# Substitutions in a nanobody directed at an HPr family phosphocarrier protein

The site on this HPr family phosphocarrier protein from Eubacteriales asks a binder to handle two kinds of chemistry side by side. Its helices present a largely nonpolar surface of methionine, isoleucine, valine and alanine, while a neighboring strand and loops carry lysine, aspartate, asparagine and serine. Covering nonpolar groups is generally favorable, but polar groups that lose their water need new partners.

Target sequence: MITRKMVVNIKEDSEGKLPVAMFVQVASRFDSKIYLELEDKKINAKSIMGMMSLPFYANEELLVSCEGADEAEAIETIEEFLQS

Starting nanobody (VHH): QVQLQESGGGLVQAGGSLRLSCAASGRTFSIAVFAWFRQTPGKEREFVAAINVYTGSTLYADSVKGRLTISRGNAKNTVSLQMNVLKPDDTAVYYCAAADWDGSDDEVYWGQGTQVTVSS

The two are predicted to dock like this:
Amino acid sequence: MITRKMVVNIKEDSEGKLPVAMFVQVASRFDSKIYLELEDKKINAKSIMGMMSLPFYANEELLVSCEGADEAEAIETIEEFLQS
Amino acid sequence: QVQLQESGGGLVQAGGSLRLSCAASGRTFSIAVFAWFRQTPGKEREFVAAINVYTGSTLYADSVKGRLTISRGNAKNTVSLQMNVLKPDDTAVYYCAAADWDGSDDEVYWGQGTQVTVSS
Repeated sequence: MITRKMVVNIKEDSEGKLPVAMFVQVASRFDSKIYLELEDKKINAKSIMGMMSLPFYANEELLVSCEGADEAEAIETIEEFLQS
Repeated sequence: QVQLQESGGGLVQAGGSLRLSCAASGRTFSIAVFAWFRQTPGKEREFVAAINVYTGSTLYADSVKGRLTISRGNAKNTVSLQMNVLKPDDTAVYYCAAADWDGSDDEVYWGQGTQVTVSS
């Protein structure tokens, strides 16, 4: 399992919100379990319902966890997405 | 603890419109997200649209953008799916779904579904 602290730094048409549909699609490409932690909440990155439940604004600090055979690729791809 | 009831399905010709509604009852205080999914026989349930009822943020599958609109309904704890320019490929059972705003709980509530049939 790899856990990494990340800051949301993406440009969005909706003024600094995470584009949930694209994020879930990217996360779903991996076999690893992928979770985002914000405050005291843990959200399944592959769940549209979960990801929609909280706003993820630019400059928000997240803990991202990836666990599985492709965890190294998953964590790097998630970080690249959040910095795009 | 949450019950979802869909309505508004039916038979419509291609190019036509339908409006689906979903009403939540029970312990609805903590619901943050409503969504619509659809399913055809032999396939997995497909995401259609979602709305966060606190922020107003919406999300659509690429296959329905510009044609389908999710919105909060007129009544409390109600959401609607306006379906325009319907195609035969939109034929499916449409399910309403709701999720808690607690985020750490993956519990999702589902309705029984409403059939939408689009004839050519």

All structures and outcomes here are computed, and statements about binding describe the predicted quality of the interface without support from experiment. Residues are numbered sequentially along each chain, not by an antibody scheme.

In the starting design, the binder's Val33 and Ala35 (CDR1) and Ala99 and Val108 (CDR3) gather around target Met49, with Val33 also meeting Met52 and Ser53. Framework Phe47 rests against target Ile48. In CDR2, Leu59 covers target Ala21, Ile48 and Met52, and Asn52 forms a hydrogen bond to the backbone of target Met52. Each trial modifies the best design so far, called the parent, and is compared with it.

## 1. Trp101 to Phe

Changing Trp101 to Phe in CDR3 leaves predicted binding essentially unchanged. The tryptophan only grazes target Lys41, Ser53 and Leu54, whereas the smaller ring settles against Met49, Gly50 and Ser53. The closer fit brings no evident advantage, and the starting design remains the parent.

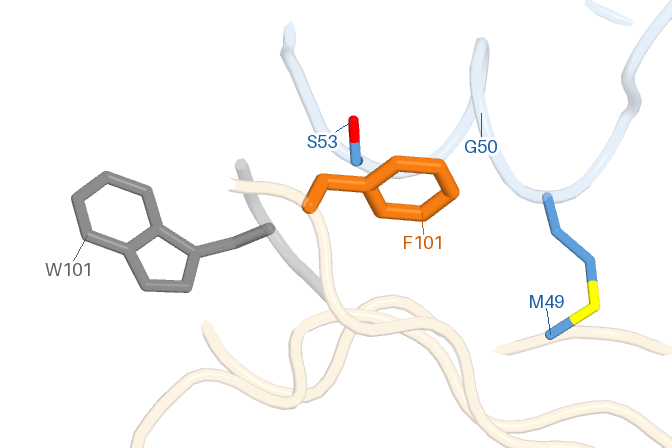
Trp101 to Phe, with the old binder laid onto the new pose, showing the old side chain in gray, the new one in orange and target Met49, Gly50 and Ser53 in blue. Each close-up shows one of several predicted models, with close polar atoms joined by dashes; only those that persist from model to model count as bonds in the text.

## 2. Ala99 to Leu, Trp101 to Phe, Asp105 to Glu

The CDR3 combination of Ala99 to Leu, Trp101 to Phe and Asp105 to Glu outperforms the parent in silico. Leu99 keeps alanine's contact with target Met49 and offers it more nonpolar surface. Phe101 lies against target Lys41 and Ser53, which tryptophan only skimmed, and Glu105 just reaches target Lys42, where aspartate had no lasting contact.

Since Phe101 alone made little difference, the gain probably requires at least one of the other substitutions, though the trial cannot say which. All three are carried forward.

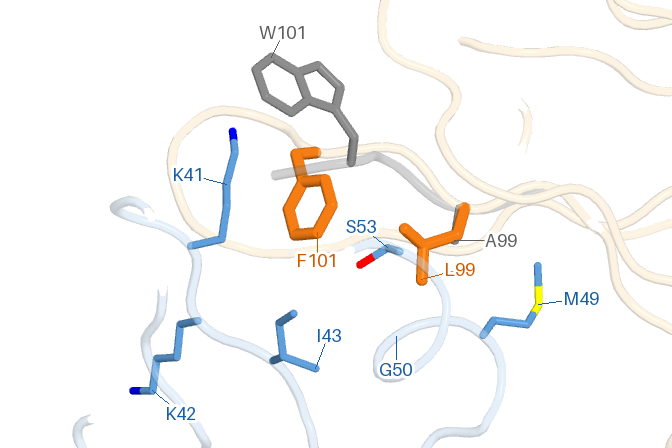
Trp101 to Phe and Ala99 to Leu near target Lys41, Met49 and Ser53, with the old binder laid onto the new pose.

## 3. Ala35 to Tyr, Ala97 to Val, Phe101 to Leu

With Ala35 to Tyr in CDR1, plus Ala97 to Val and Phe101 to Leu in CDR3, the design scores far below the parent. Before the change, both alanines sit against target Met49 and Phe101 meets target Lys41 and Ser53. The variant cannot be placed reliably on the target, so its contacts are unknown. Larger side chains may crowd the space that receives Met49, and losing the aromatic ring could also contribute. The parent is kept.

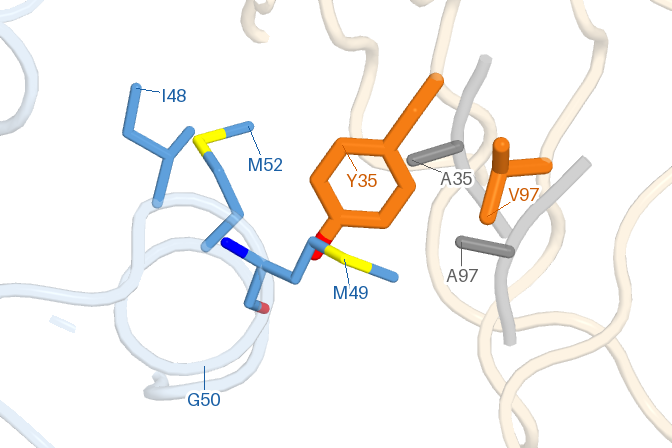
Ala35 to Tyr and Ala97 to Val beside target Ile48, Met49, Gly50 and Met52.

## 4. Asp106 to Glu

The single CDR3 substitution Asp106 to Glu is predicted to strengthen binding greatly. Aspartate makes only glancing contact with target Lys42, Asn44 and Gly50, while glutamate forms hydrogen bonds to the backbone of target Asn44 and to Ser47. The charge is the same, so the likely explanation is reach: an extra methylene lets the carboxylate meet these donors at a suitable distance and angle. Glu106 joins the parent.

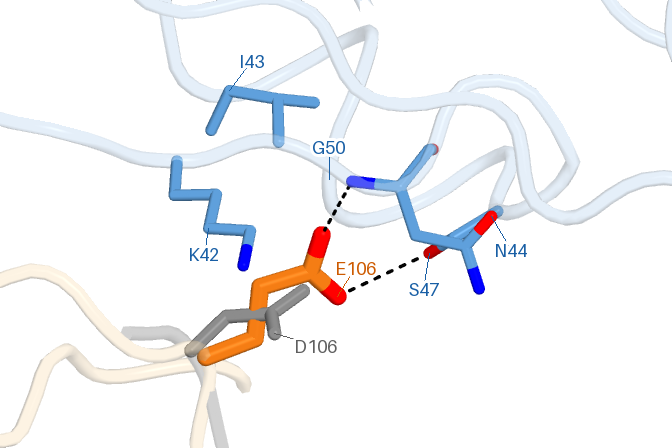
Asp106 to Glu with target Lys42, Ile43, Asn44, Ser47 and Gly50.

## 5. Asp102 to Glu

Asp102 to Glu, also in CDR3, scores about level with the parent. Neither side chain holds a contact with the target, so the added length apparently finds no partner here. The substitution is not retained.

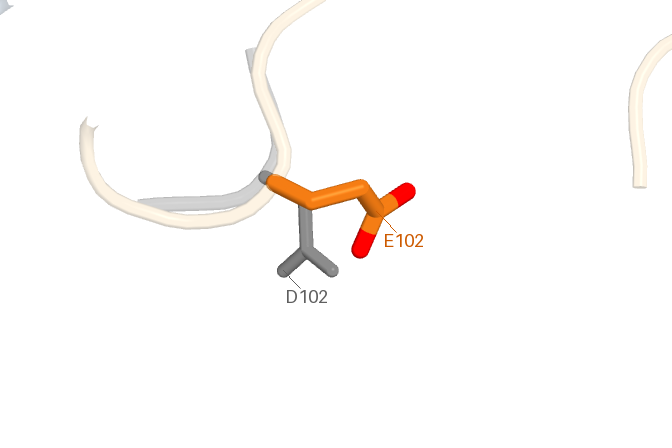
Asp102 to Glu, with no target residue near enough to be drawn.

## 6. Phe34 to Met, Tyr54 to Arg, Thr55 to Ser

Predicted binding is improved by Phe34 to Met in CDR1 together with Tyr54 to Arg and Thr55 to Ser in CDR2. Residue 34 brushes target Met49 both before and after, and residues 54 and 55 make no persistent target contact in either design. The contacts do not explain the gain, and no single substitution can be credited. All three pass into the new parent.

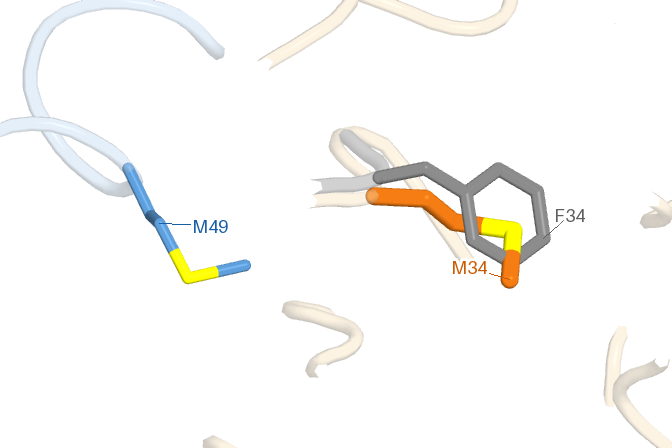
Phe34 to Met near target Met49.

## 7. Val53 to Leu

In CDR2, Val53 to Leu is predicted neither to stabilize nor to destabilize the complex appreciably. Leucine, like valine, has no regular contact with the target, which presumably leaves its extra nonpolar surface unused. The parent keeps Val53.

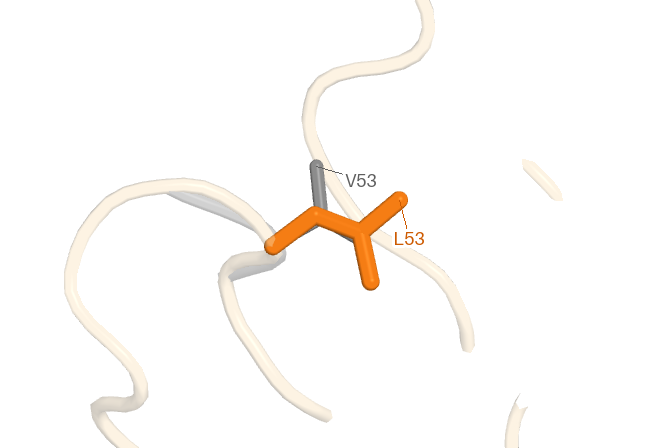
Val53 to Leu, with no target residue close enough to show.

## 8. Ala50 to Trp

The CDR2 substitution Ala50 to Trp is predicted to destabilize the complex severely. Alanine's methyl group lies directly against target Met52, and the tryptophan variant has no dependable bound arrangement. A plausible inference is that an indole ring cannot fit here without displacing the target helix. Ala50 stays.

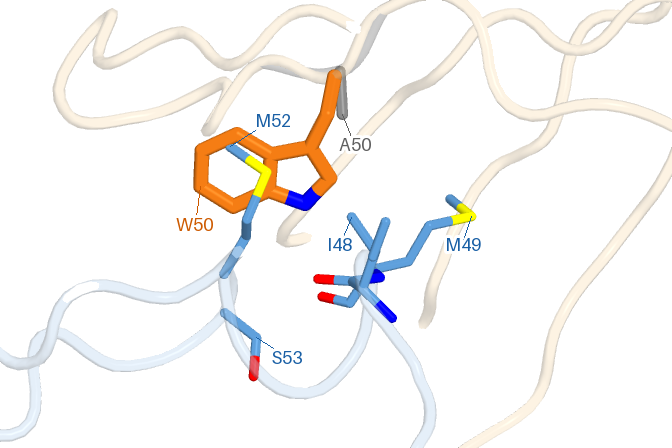
Ala50 to Trp, with the variant laid onto the earlier design's pose beside target Ile48, Met49, Met52 and Ser53.

## 9. Asp100 to Leu, Glu107 to Ala, Val108 to Thr

A CDR3 variant carrying Asp100 to Leu, Glu107 to Ala and Val108 to Thr roughly matches the parent in silico. Positions 100 and 107 engage the target in neither design, and threonine preserves valine's now marginal contact with target Met49. These two acidic side chains therefore seem dispensable, although the combination offers no benefit. The parent stands.

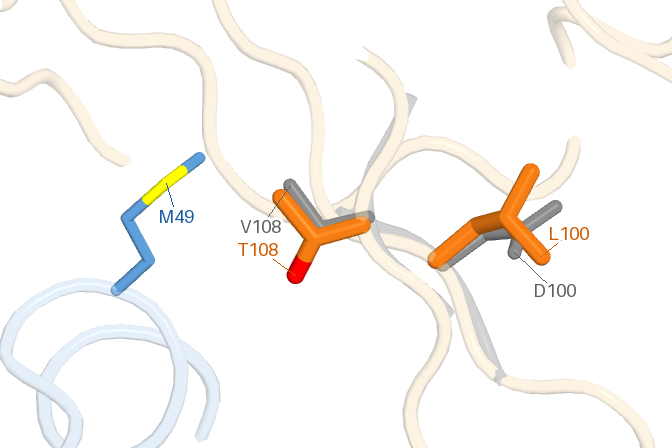
Val108 to Thr and Asp100 to Leu, shown with target Met49.

## 10. Val53 to Leu, Asp102 to Glu, Val108 to Thr

When Val53 to Leu in CDR2 accompanies Asp102 to Glu and Val108 to Thr in CDR3, predicted binding is about unchanged. Residues 53 and 102 still lack a stable target partner, and residue 108 stays at the fringe of target Met49. This agrees with the earlier trials containing these substitutions, and none is adopted.

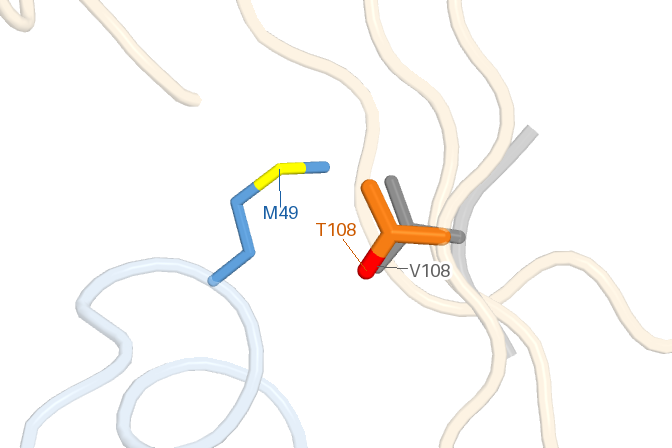
Val108 to Thr near target Met49.

## 11. Asp102 to Glu

Tested alone on the parent that now carries Met34, Arg54 and Ser55, Asp102 to Glu again has little effect on predicted binding. As before, neither carboxylate finds a consistent contact on the target. Asp102 is retained.

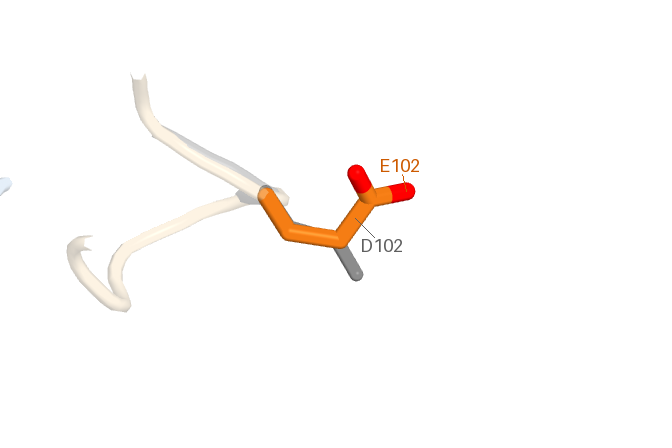
Asp102 to Glu, with no target residue within drawing range.

## 12. Ala32 to Gln, Leu99 to Ile, Glu105 to Asp

Combining Ala32 to Gln in CDR1 with Leu99 to Ile and Glu105 to Asp in CDR3 gives a design that underperforms the parent in silico. Gln32 fits more closely against target Ser53 than alanine does, Ile99 still meets target Met49, and residue 105 remains in light contact with target Lys42. Elsewhere, binder Val108 closes in on Met49, but the backbone of binder Gly103 loses its hydrogen bond to target Lys41.

The added packing may fail to compensate for a less favorable CDR3 conformation, though the responsible substitution is not isolated. The variant is discarded.

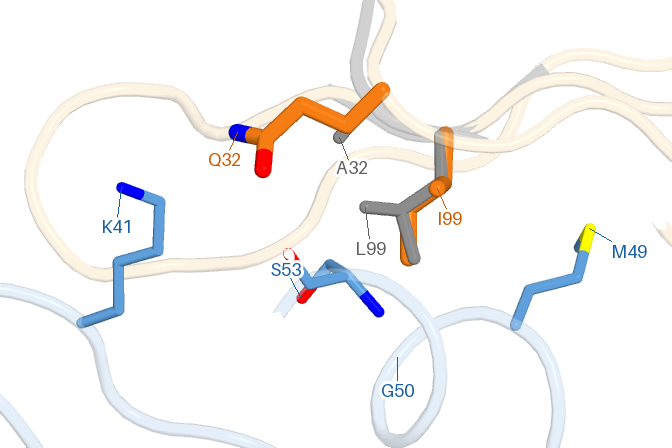
Leu99 to Ile and Ala32 to Gln with target Lys41, Met49, Gly50 and Ser53.

## 13. Met34 to Val, Ser104 to Glu, Glu106 to Ile

After Met34 to Val in CDR1 and Ser104 to Glu and Glu106 to Ile in CDR3, predicted binding is sharply reduced. Isoleucine cannot reproduce glutamate's hydrogen bonds to target Asn44 and Ser47, and it only skims Lys42 and Ile43. Ser104 pairs its backbone with that of target Lys42, whereas Glu104 instead brings a negative charge close to target Asp40. Residue 34 keeps its faint contact with target Met49.

Lost hydrogen bonds and charge repulsion are both likely contributors. The parent is kept.

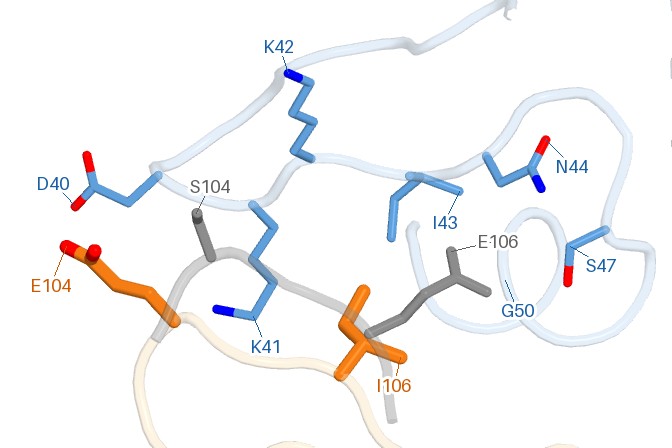
Glu106 to Ile and Ser104 to Glu alongside target Asp40, Lys42, Ile43, Asn44 and Ser47.

## 14. Asn52 to Leu, Phe101 to Leu, Ser104 to Thr

Asn52 to Leu in CDR2, with Phe101 to Leu and Ser104 to Thr in CDR3, is predicted to weaken binding substantially. Binder Leu52 trades the hydrogen bond to the backbone of target Met52 for nonpolar contact. Leu101 makes a backbone hydrogen bond to target Lys41 but gives up the ring's packing against Lys41, Ile43 and Ser53. Thr104 preserves the backbone pairing with target Lys42.

Elsewhere, binder Val33 loses contact with target Met52, as does binder Leu59 with target Ala21. Binder Glu105 gains packing and a salt bridge with Lys42, which apparently cannot offset the losses. None of the substitutions is carried forward.

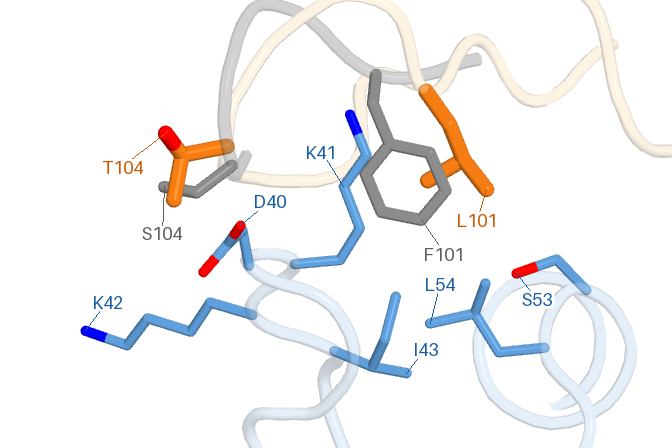
Phe101 to Leu and Ser104 to Thr near target Lys41, Lys42, Ile43 and Ser53.

## 15. Val33 to Pro, Thr58 to Pro, Glu106 to Lys

The variant with Val33 to Pro (CDR1), Thr58 to Pro (CDR2) and Glu106 to Lys (CDR3) scores far below the parent. In the parent, Val33 spans target Met49, Met52 and Ser53, Thr58 grazes Met52, and Glu106 bonds to target Asn44 and Ser47. No trustworthy complex emerges for the variant. The prolines may distort the binder's backbone, and lysine cannot accept hydrogen bonds as glutamate does, but these effects cannot be separated. The parent stands.

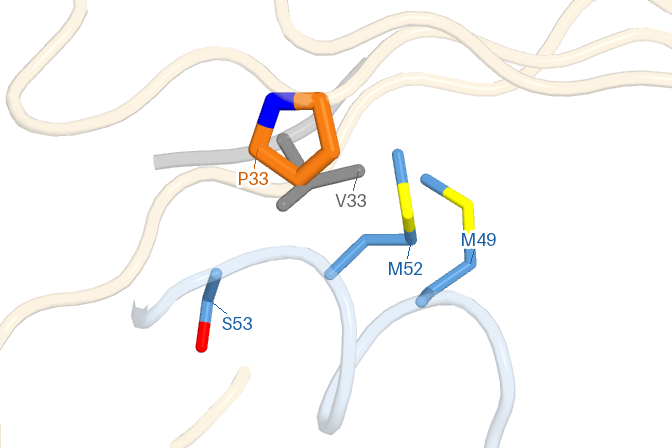
Val33 to Pro beside target Met49, Met52 and Ser53.

## 16. Ala50 to Arg, Leu59 to Phe, Ala98 to Leu

Together, Ala50 to Arg and Leu59 to Phe in CDR2 and Ala98 to Leu in CDR3 underperform the parent in silico by a wide margin. The parent's Ala50 abuts target Met52, its Leu59 covers target Val20, Ala21 and Met52, and its Ala98 lightly touches target Met49. The variant's placement is too uncertain to assign contacts. Every substitution adds bulk, so crowding is a reasonable inference, consistent with the result for tryptophan at position 50. The variant is set aside.

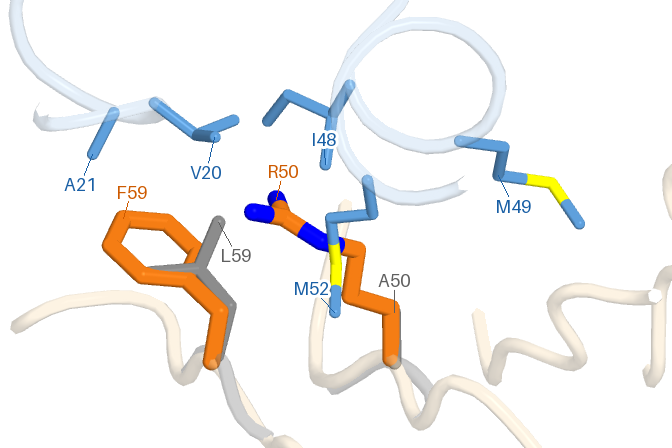
Leu59 to Phe and Ala50 to Arg, with the variant laid onto the earlier design's pose near target Val20, Ala21, Ile48, Met49 and Met52.

## The resulting design and what the target favors

The best design is the one from trial 6: QVQLQESGGGLVQAGGSLRLSCAASGRTFSIAVMAWFRQTPGKEREFVAAINVRSGSTLYADSVKGRLTISRGNAKNTVSLQMNVLKPDDTAVYYCAALDFDGSEEEVYWGQGTQVTVSS

It carries Phe34 to Met, Tyr54 to Arg, Thr55 to Ser, Ala99 to Leu, Trp101 to Phe, Asp105 to Glu and Asp106 to Glu. It scores far above the starting design, and its interface is predicted with moderate confidence.

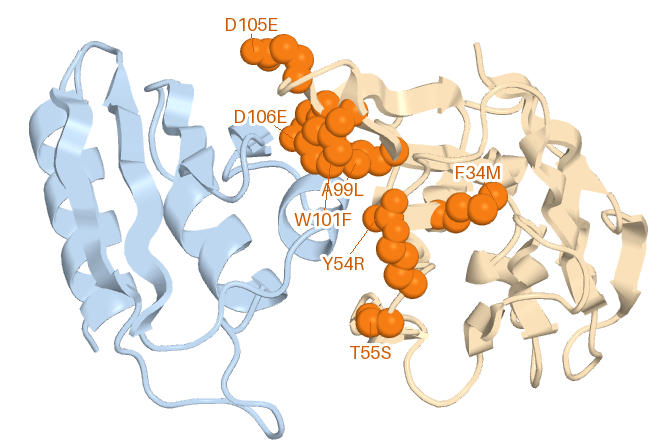
The whole final complex, with the target in pale blue, the binder in pale orange and side chains that differ from the start as orange spheres.

Against the target's helices, the predictions favor a close-fitting nonpolar surface. Binder Val33, Ala35, Phe37, Ala97 and Leu99 surround target Met49, and Phe47 meets target Ile48. Binder Val33, Ala50 and Leu59 cover target Met52, while the amide of Asn52 bonds to its backbone.

On the polar side, the predictions favor well-placed hydrogen bonds. The clearest case is glutamate at binder position 106, long enough to reach the target's Asn44 backbone and Ser47. The backbones of binder Gly103 and Ser104 engage target Lys41 and Lys42, with the Phe101 ring packed alongside, and binder Ser57 bonds to target Lys17.

The predictions disfavor bulk at binder position 50. With less certainty, because the substitutions came in groups, they also disfavor enlarging Ala35 and Ala97, introducing proline at 33 and 58, replacing Asn52 and Phe101 with leucine, placing an acid at 104 near target Asp40, and removing the carboxylate at 106. The changes tried at 53, 100, 102, 107 and 108 matter little. Overall, the favored binder leaves room for the target's methionines and keeps its hydrogen bonds along the adjacent strand.